Biochemist: Which surface does this nanobody cover on its target, an OmpA family protein from Pseudenhygromyxa sp. WMMC2535?

The target sequence is: MQVTAVVVDAGIIEACGIQSNNAYFDYDSAKLDPATRALLSEIADCFDDGPLAGEGLELIGHADPRGSDEYNLELGESRAQSVARVLIANGMSPTHVEVESQGEALAHEDPERWPEDRRVDVRLGS

The starting nanobody is: QVQLVESGGGLVQPGGSLRLSCVDSRSSKGVYAKNWYRQAPGKERELVAALVTGDLTKYADSVKGRFTISRDNAKNTVYLQMRDLKPEDTAVYYCNLNLIGRGADNPWGQGTQVTVSS

Structural biologist: It is modelled against a helix, a neighbouring strand and the stretch joining them. All structures and binding effects here are predicted rather than measured. Numbering runs sequentially along each chain, not by an antibody scheme.

Biochemist: What does the first trial, K58W in CDR2, do?

Structural biologist: The starting nanobody has no reliable placement, so its Lys58 has no contacts to describe. Predicted binding is improved, making this the current lead. Trp58 rests against target Ile88, Ser93 and Pro94, a largely nonpolar patch that probably suits a broad ring better than a charged chain.

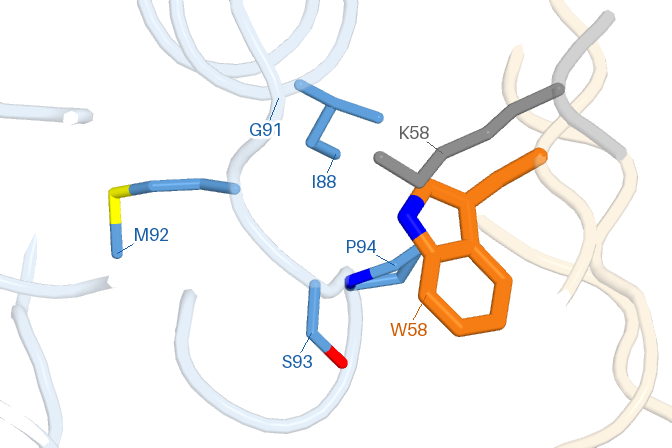
K58W beside target Ile88, Ser93 and Pro94, with the old side chain gray, the new one orange and target residues blue. Only one of the repeated predictions is pictured each time, with dashes for its possible hydrogen bonds; the text goes by what most predictions agree on, which may be fewer bonds.

Biochemist: And Y32W+I100L?

Structural biologist: In CDR1, Tyr32 touches target Gln81 and Val99 and hydrogen-bonds to the Val97 backbone. In CDR3, Ile100 meets target Glu77, Gln81, Val99 and Glu100. Predicted binding is essentially unchanged, so the current lead stays. Trp32 trades the hydrogen bond for packing with target Ile88 and Val97. Leu100 loses target Glu100, which gains a hydrogen bond from the backbone of binder Arg102. Gains and losses may cancel.

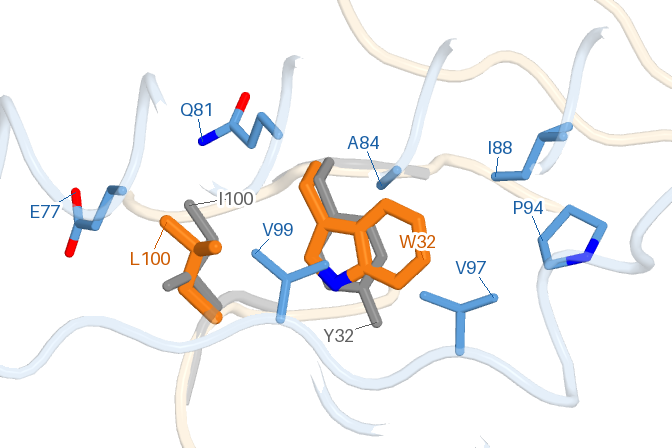
Y32W+I100L near target Glu77, Gln81, Ile88 and Val99.

Biochemist: What happens with T53V+N98E?

Structural biologist: Binder Thr53 hydrogen-bonds to target Gln81, while Asn98 in CDR3 grazes target Pro94 and Val97. Computed binding goes down sharply, and no dependable pose remains. Valine lacks the hydroxyl, and glutamate brings charge near nonpolar residues; either could be responsible.

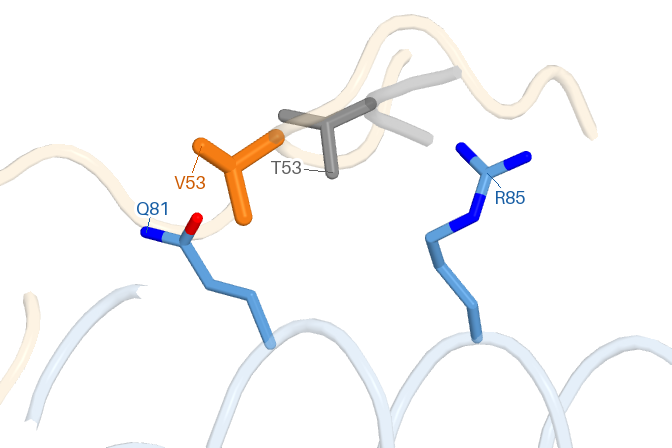
T53V beside target Gln81 and Arg85.

Biochemist: How about I100F?

Structural biologist: Binder Ile100 lies against target Val99, Gln81 and the two glutamates. The replacement is predicted to destabilize the complex greatly. The nanobody cannot be placed with confidence, perhaps because a rigid ring fits poorly where a compact, branched chain sits.

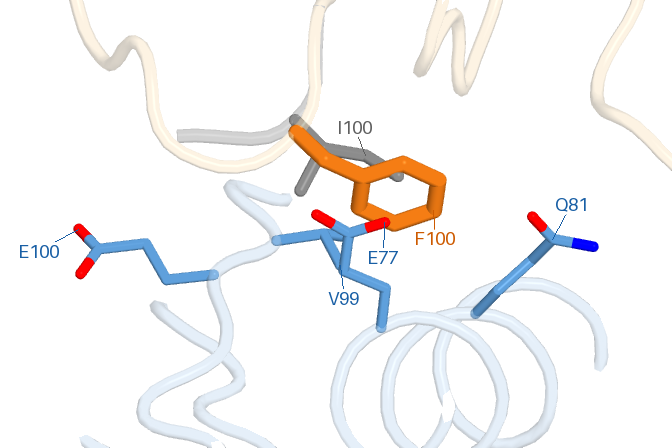
I100F among target Glu77, Gln81, Val99 and Glu100.

Biochemist: What comes of G54Y+W58M?

Structural biologist: In CDR2, Gly54 just brushes target Arg85, and Trp58 covers target Ile88, Ser93 and Pro94. This is expected to be a much weaker binder, with no trustworthy pose. Methionine may cover the patch less well, or tyrosine may crowd the helix; the trial cannot separate them.

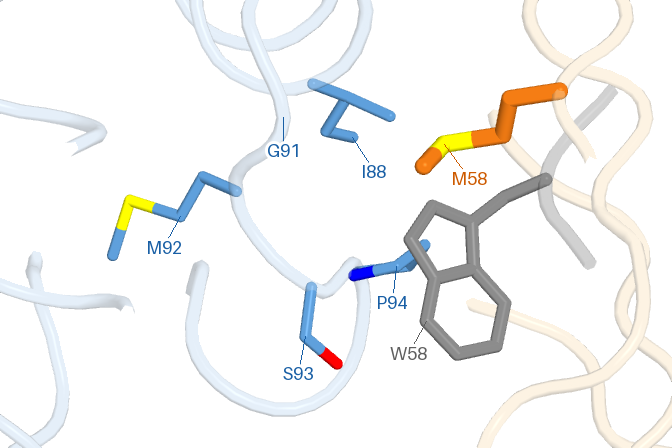
W58M near target Ile88, Ser93 and Pro94.

Biochemist: What about Y32I?

Structural biologist: Binder Tyr32 contacts target Gln81 and Val99 and bonds to the Val97 backbone. Predicted affinity decreases steeply. No clear binding arrangement emerges; isoleucine cannot supply that hydrogen bond and is probably too short to bridge helix and strand.

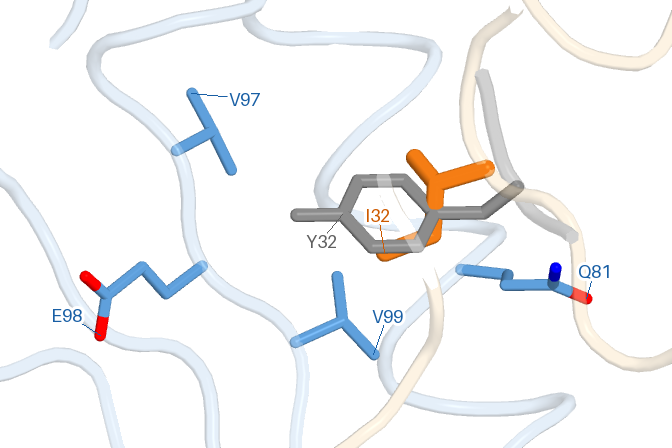
Y32I beside target Gln81, Val97 and Val99.

Biochemist: And a polar residue there, Y32Q?

Structural biologist: The same tyrosine contacts are at stake. Predicted binding is greatly reduced, again without a reliable pose. Glutamine can form hydrogen bonds, which suggests that the aromatic surface is what is missed.

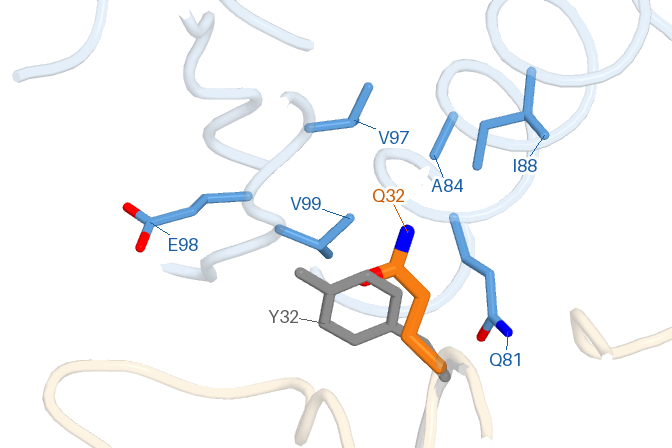
Y32Q near target Gln81, Ile88, Val97 and Val99.

Biochemist: How does I100R fare?

Structural biologist: Binder Ile100 touches target Glu77 and Glu100 as well as Gln81 and Val99. Computed binding goes far down, and the placement becomes uncertain. Nearby acids do not guarantee a salt bridge; compact nonpolar packing seems to matter more.

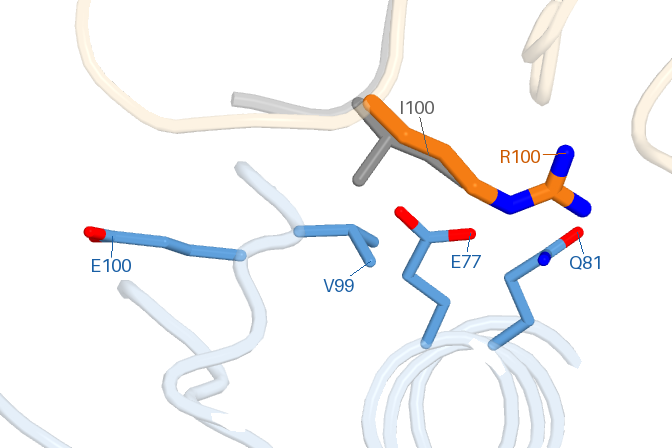
I100R laid onto the earlier design's pose, near target Glu77, Val99 and Glu100.

Biochemist: What does G54Q+L56T do?

Structural biologist: Binder Gly54 scarcely reaches target Arg85, while its CDR2 neighbour Leu56 touches target Arg85, Ile88 and Ala89. The pair is predicted to stabilize the complex and joins the current lead. Gln54 packs against target Arg85, Thr56 keeps only Ala89, and binder Trp58 gains a hydrogen bond to the target Gly91 backbone. The loop may settle more snugly, though neither replacement can take the credit alone.

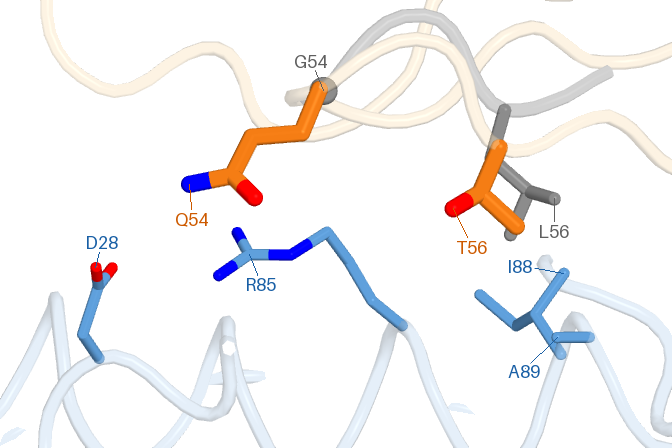
G54Q+L56T beside target Arg85, Ile88 and Ala89.

Biochemist: And G101S in CDR3?

Structural biologist: Binder Gly101 hydrogen-bonds to target Val99, backbone to backbone. Predicted affinity decreases. The serine keeps that bond and adds one to the backbone of the target's own Ser101, so the contacts do not explain the loss. Glycine's flexibility may matter.

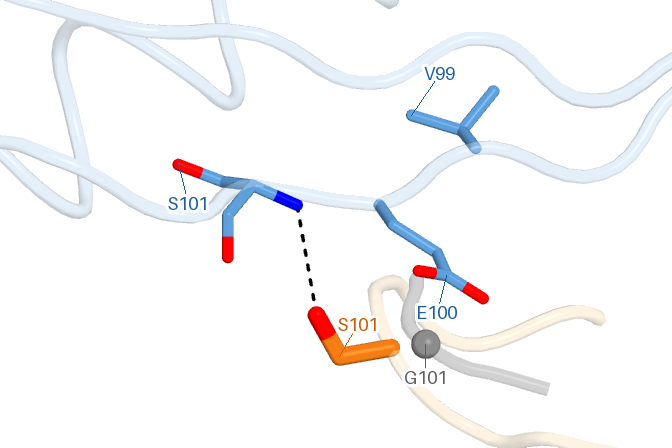
G101S near target Val99, Glu100 and Ser101.

Biochemist: What about Y32W by itself?

Structural biologist: Binder Tyr32 still touches target Gln81 and Val99 and bonds to the Val97 backbone. Computed binding goes up, and the current lead takes on Trp32. Its ring spans target Gln81, Ala84, Ile88, Pro94, Val97 and Val99, probably outweighing the lost hydrogen bond. Binder Trp58 also gains packing with target Gly91, while binder Ile100 loses target Gln81. Leu100 may mask this benefit in the earlier pair, but CDR2 differs too.

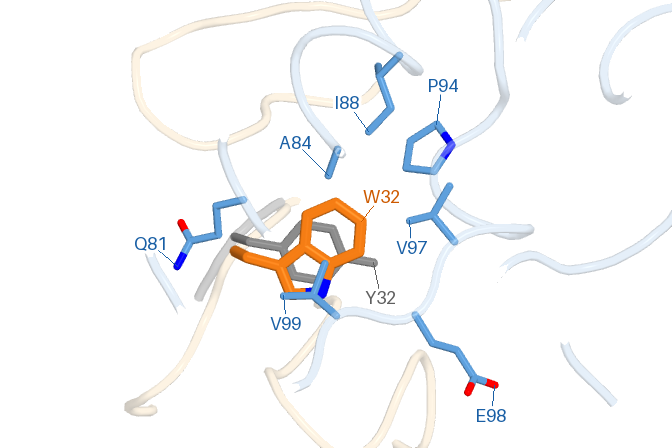
Y32W among target Gln81, Ala84, Ile88, Pro94, Val97 and Val99.

Biochemist: What happens with I100W?

Structural biologist: Binder Ile100 now rests on target Glu77 and Val99. Predicted binding is sharply reduced. Trp100 keeps both and reaches Gln81, but binder Trp32 loses target Ala84, and binder Trp58 loses its packing and hydrogen bond with target Gly91. The bulk plausibly shifts the whole nanobody.

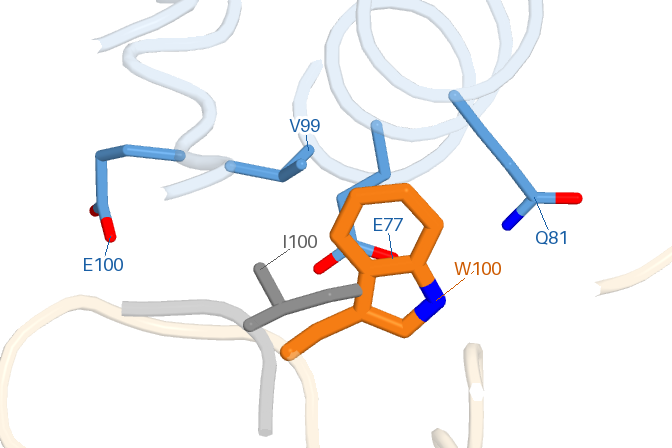
I100W beside target Glu77, Gln81 and Val99.

Biochemist: And V52S+G101S?

Structural biologist: Val52 in CDR2 touches target Ile88, and binder Gly101 pairs with the target Val99 backbone. The variant is expected to be a far weaker binder and has no convincing pose. G101S alone costs less on an earlier lead, so losing valine's nonpolar contact may add to the damage.

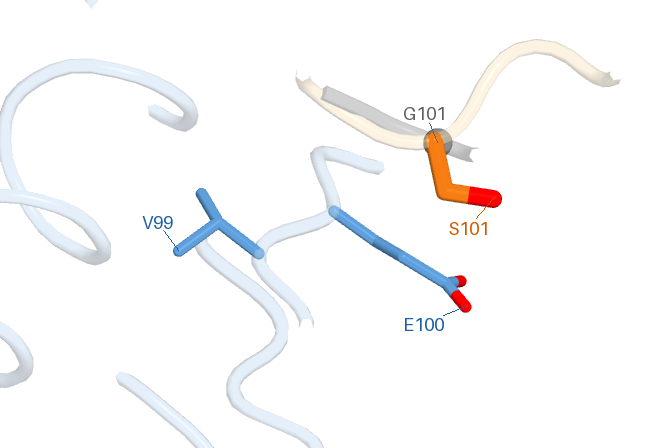
G101S near target Val99 and Glu100.

Biochemist: How does T56N fare?

Structural biologist: In the current lead, Thr56 touches target Arg85 and Ala89. The replacement is predicted to destabilize the complex. Asn56 swaps that packing for a hydrogen bond to the target Arg85 backbone, and binder Trp58 loses packing with target Gly91. The new bond apparently does not repay those losses.

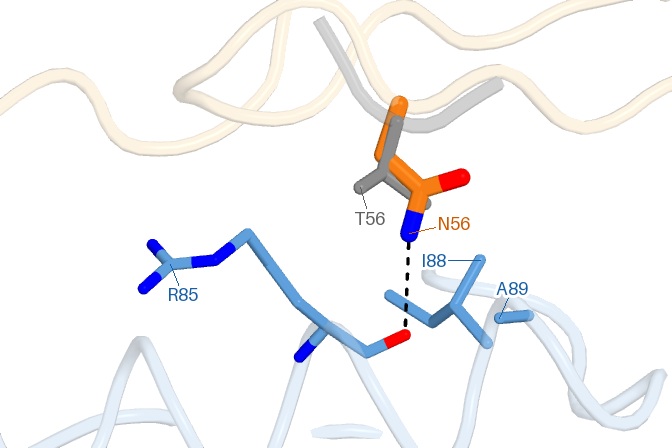
T56N beside target Arg85, Ile88 and Ala89.

Biochemist: What about V52L?

Structural biologist: Binder Val52 sits against target Ile88. Predicted binding is about the same, so valine stays. Leucine keeps that contact and adds target Arg85, suggesting room for a slightly larger nonpolar chain.

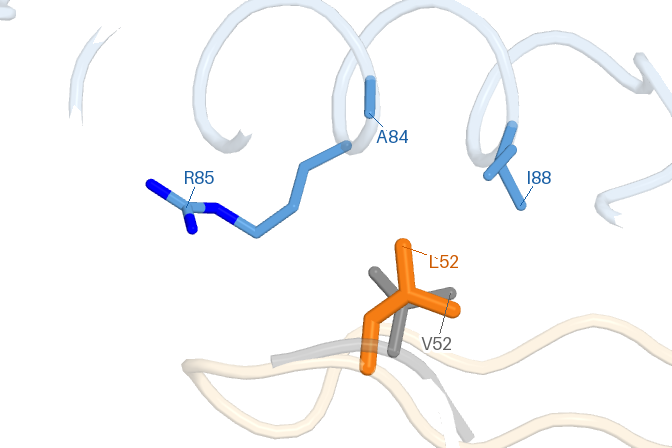
V52L near target Ala84, Arg85 and Ile88.

Biochemist: Which design comes out best overall?

Structural biologist: The one carrying Y32W+G54Q+L56T+K58W. It is expected to be a much stronger binder than the start, although confidence in its modelled interface is moderate.

Its sequence is: QVQLVESGGGLVQPGGSLRLSCVDSRSSKGVWAKNWYRQAPGKERELVAALVTQDTTWYADSVKGRFTISRDNAKNTVYLQMRDLKPEDTAVYYCNLNLIGRGADNPWGQGTQVTVSS

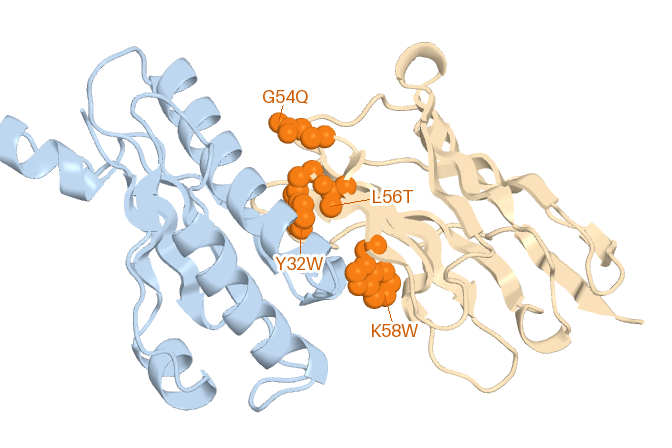
The final complex, with the target pale blue, the binder pale orange and side chains that differ from the start as orange spheres.

Biochemist: So what does this target want from a binder?

Structural biologist: The predictions favor tryptophans at binder positions 32 and 58, covering the nonpolar surface around target Ile88 and Pro94. A modest aliphatic residue at binder position 52 also meets Ile88, while binder Tyr37, Leu47 and Ala50 together cover target Pro94 and Thr95. Along the helix, they favor binder Gln54 and Thr56 as a pair, with Thr53 hydrogen-bonding to target Gln81 and Arg85. In CDR3, they favor keeping Asn98 and Gly101, bonded to the backbones of target Pro94 and Val99 respectively, and a compact Ile100.

They argue against aromatics or arginine at binder position 100, isoleucine or glutamine at 32, and asparagine at 56 or serine at 101, even though those last two add hydrogen bonds.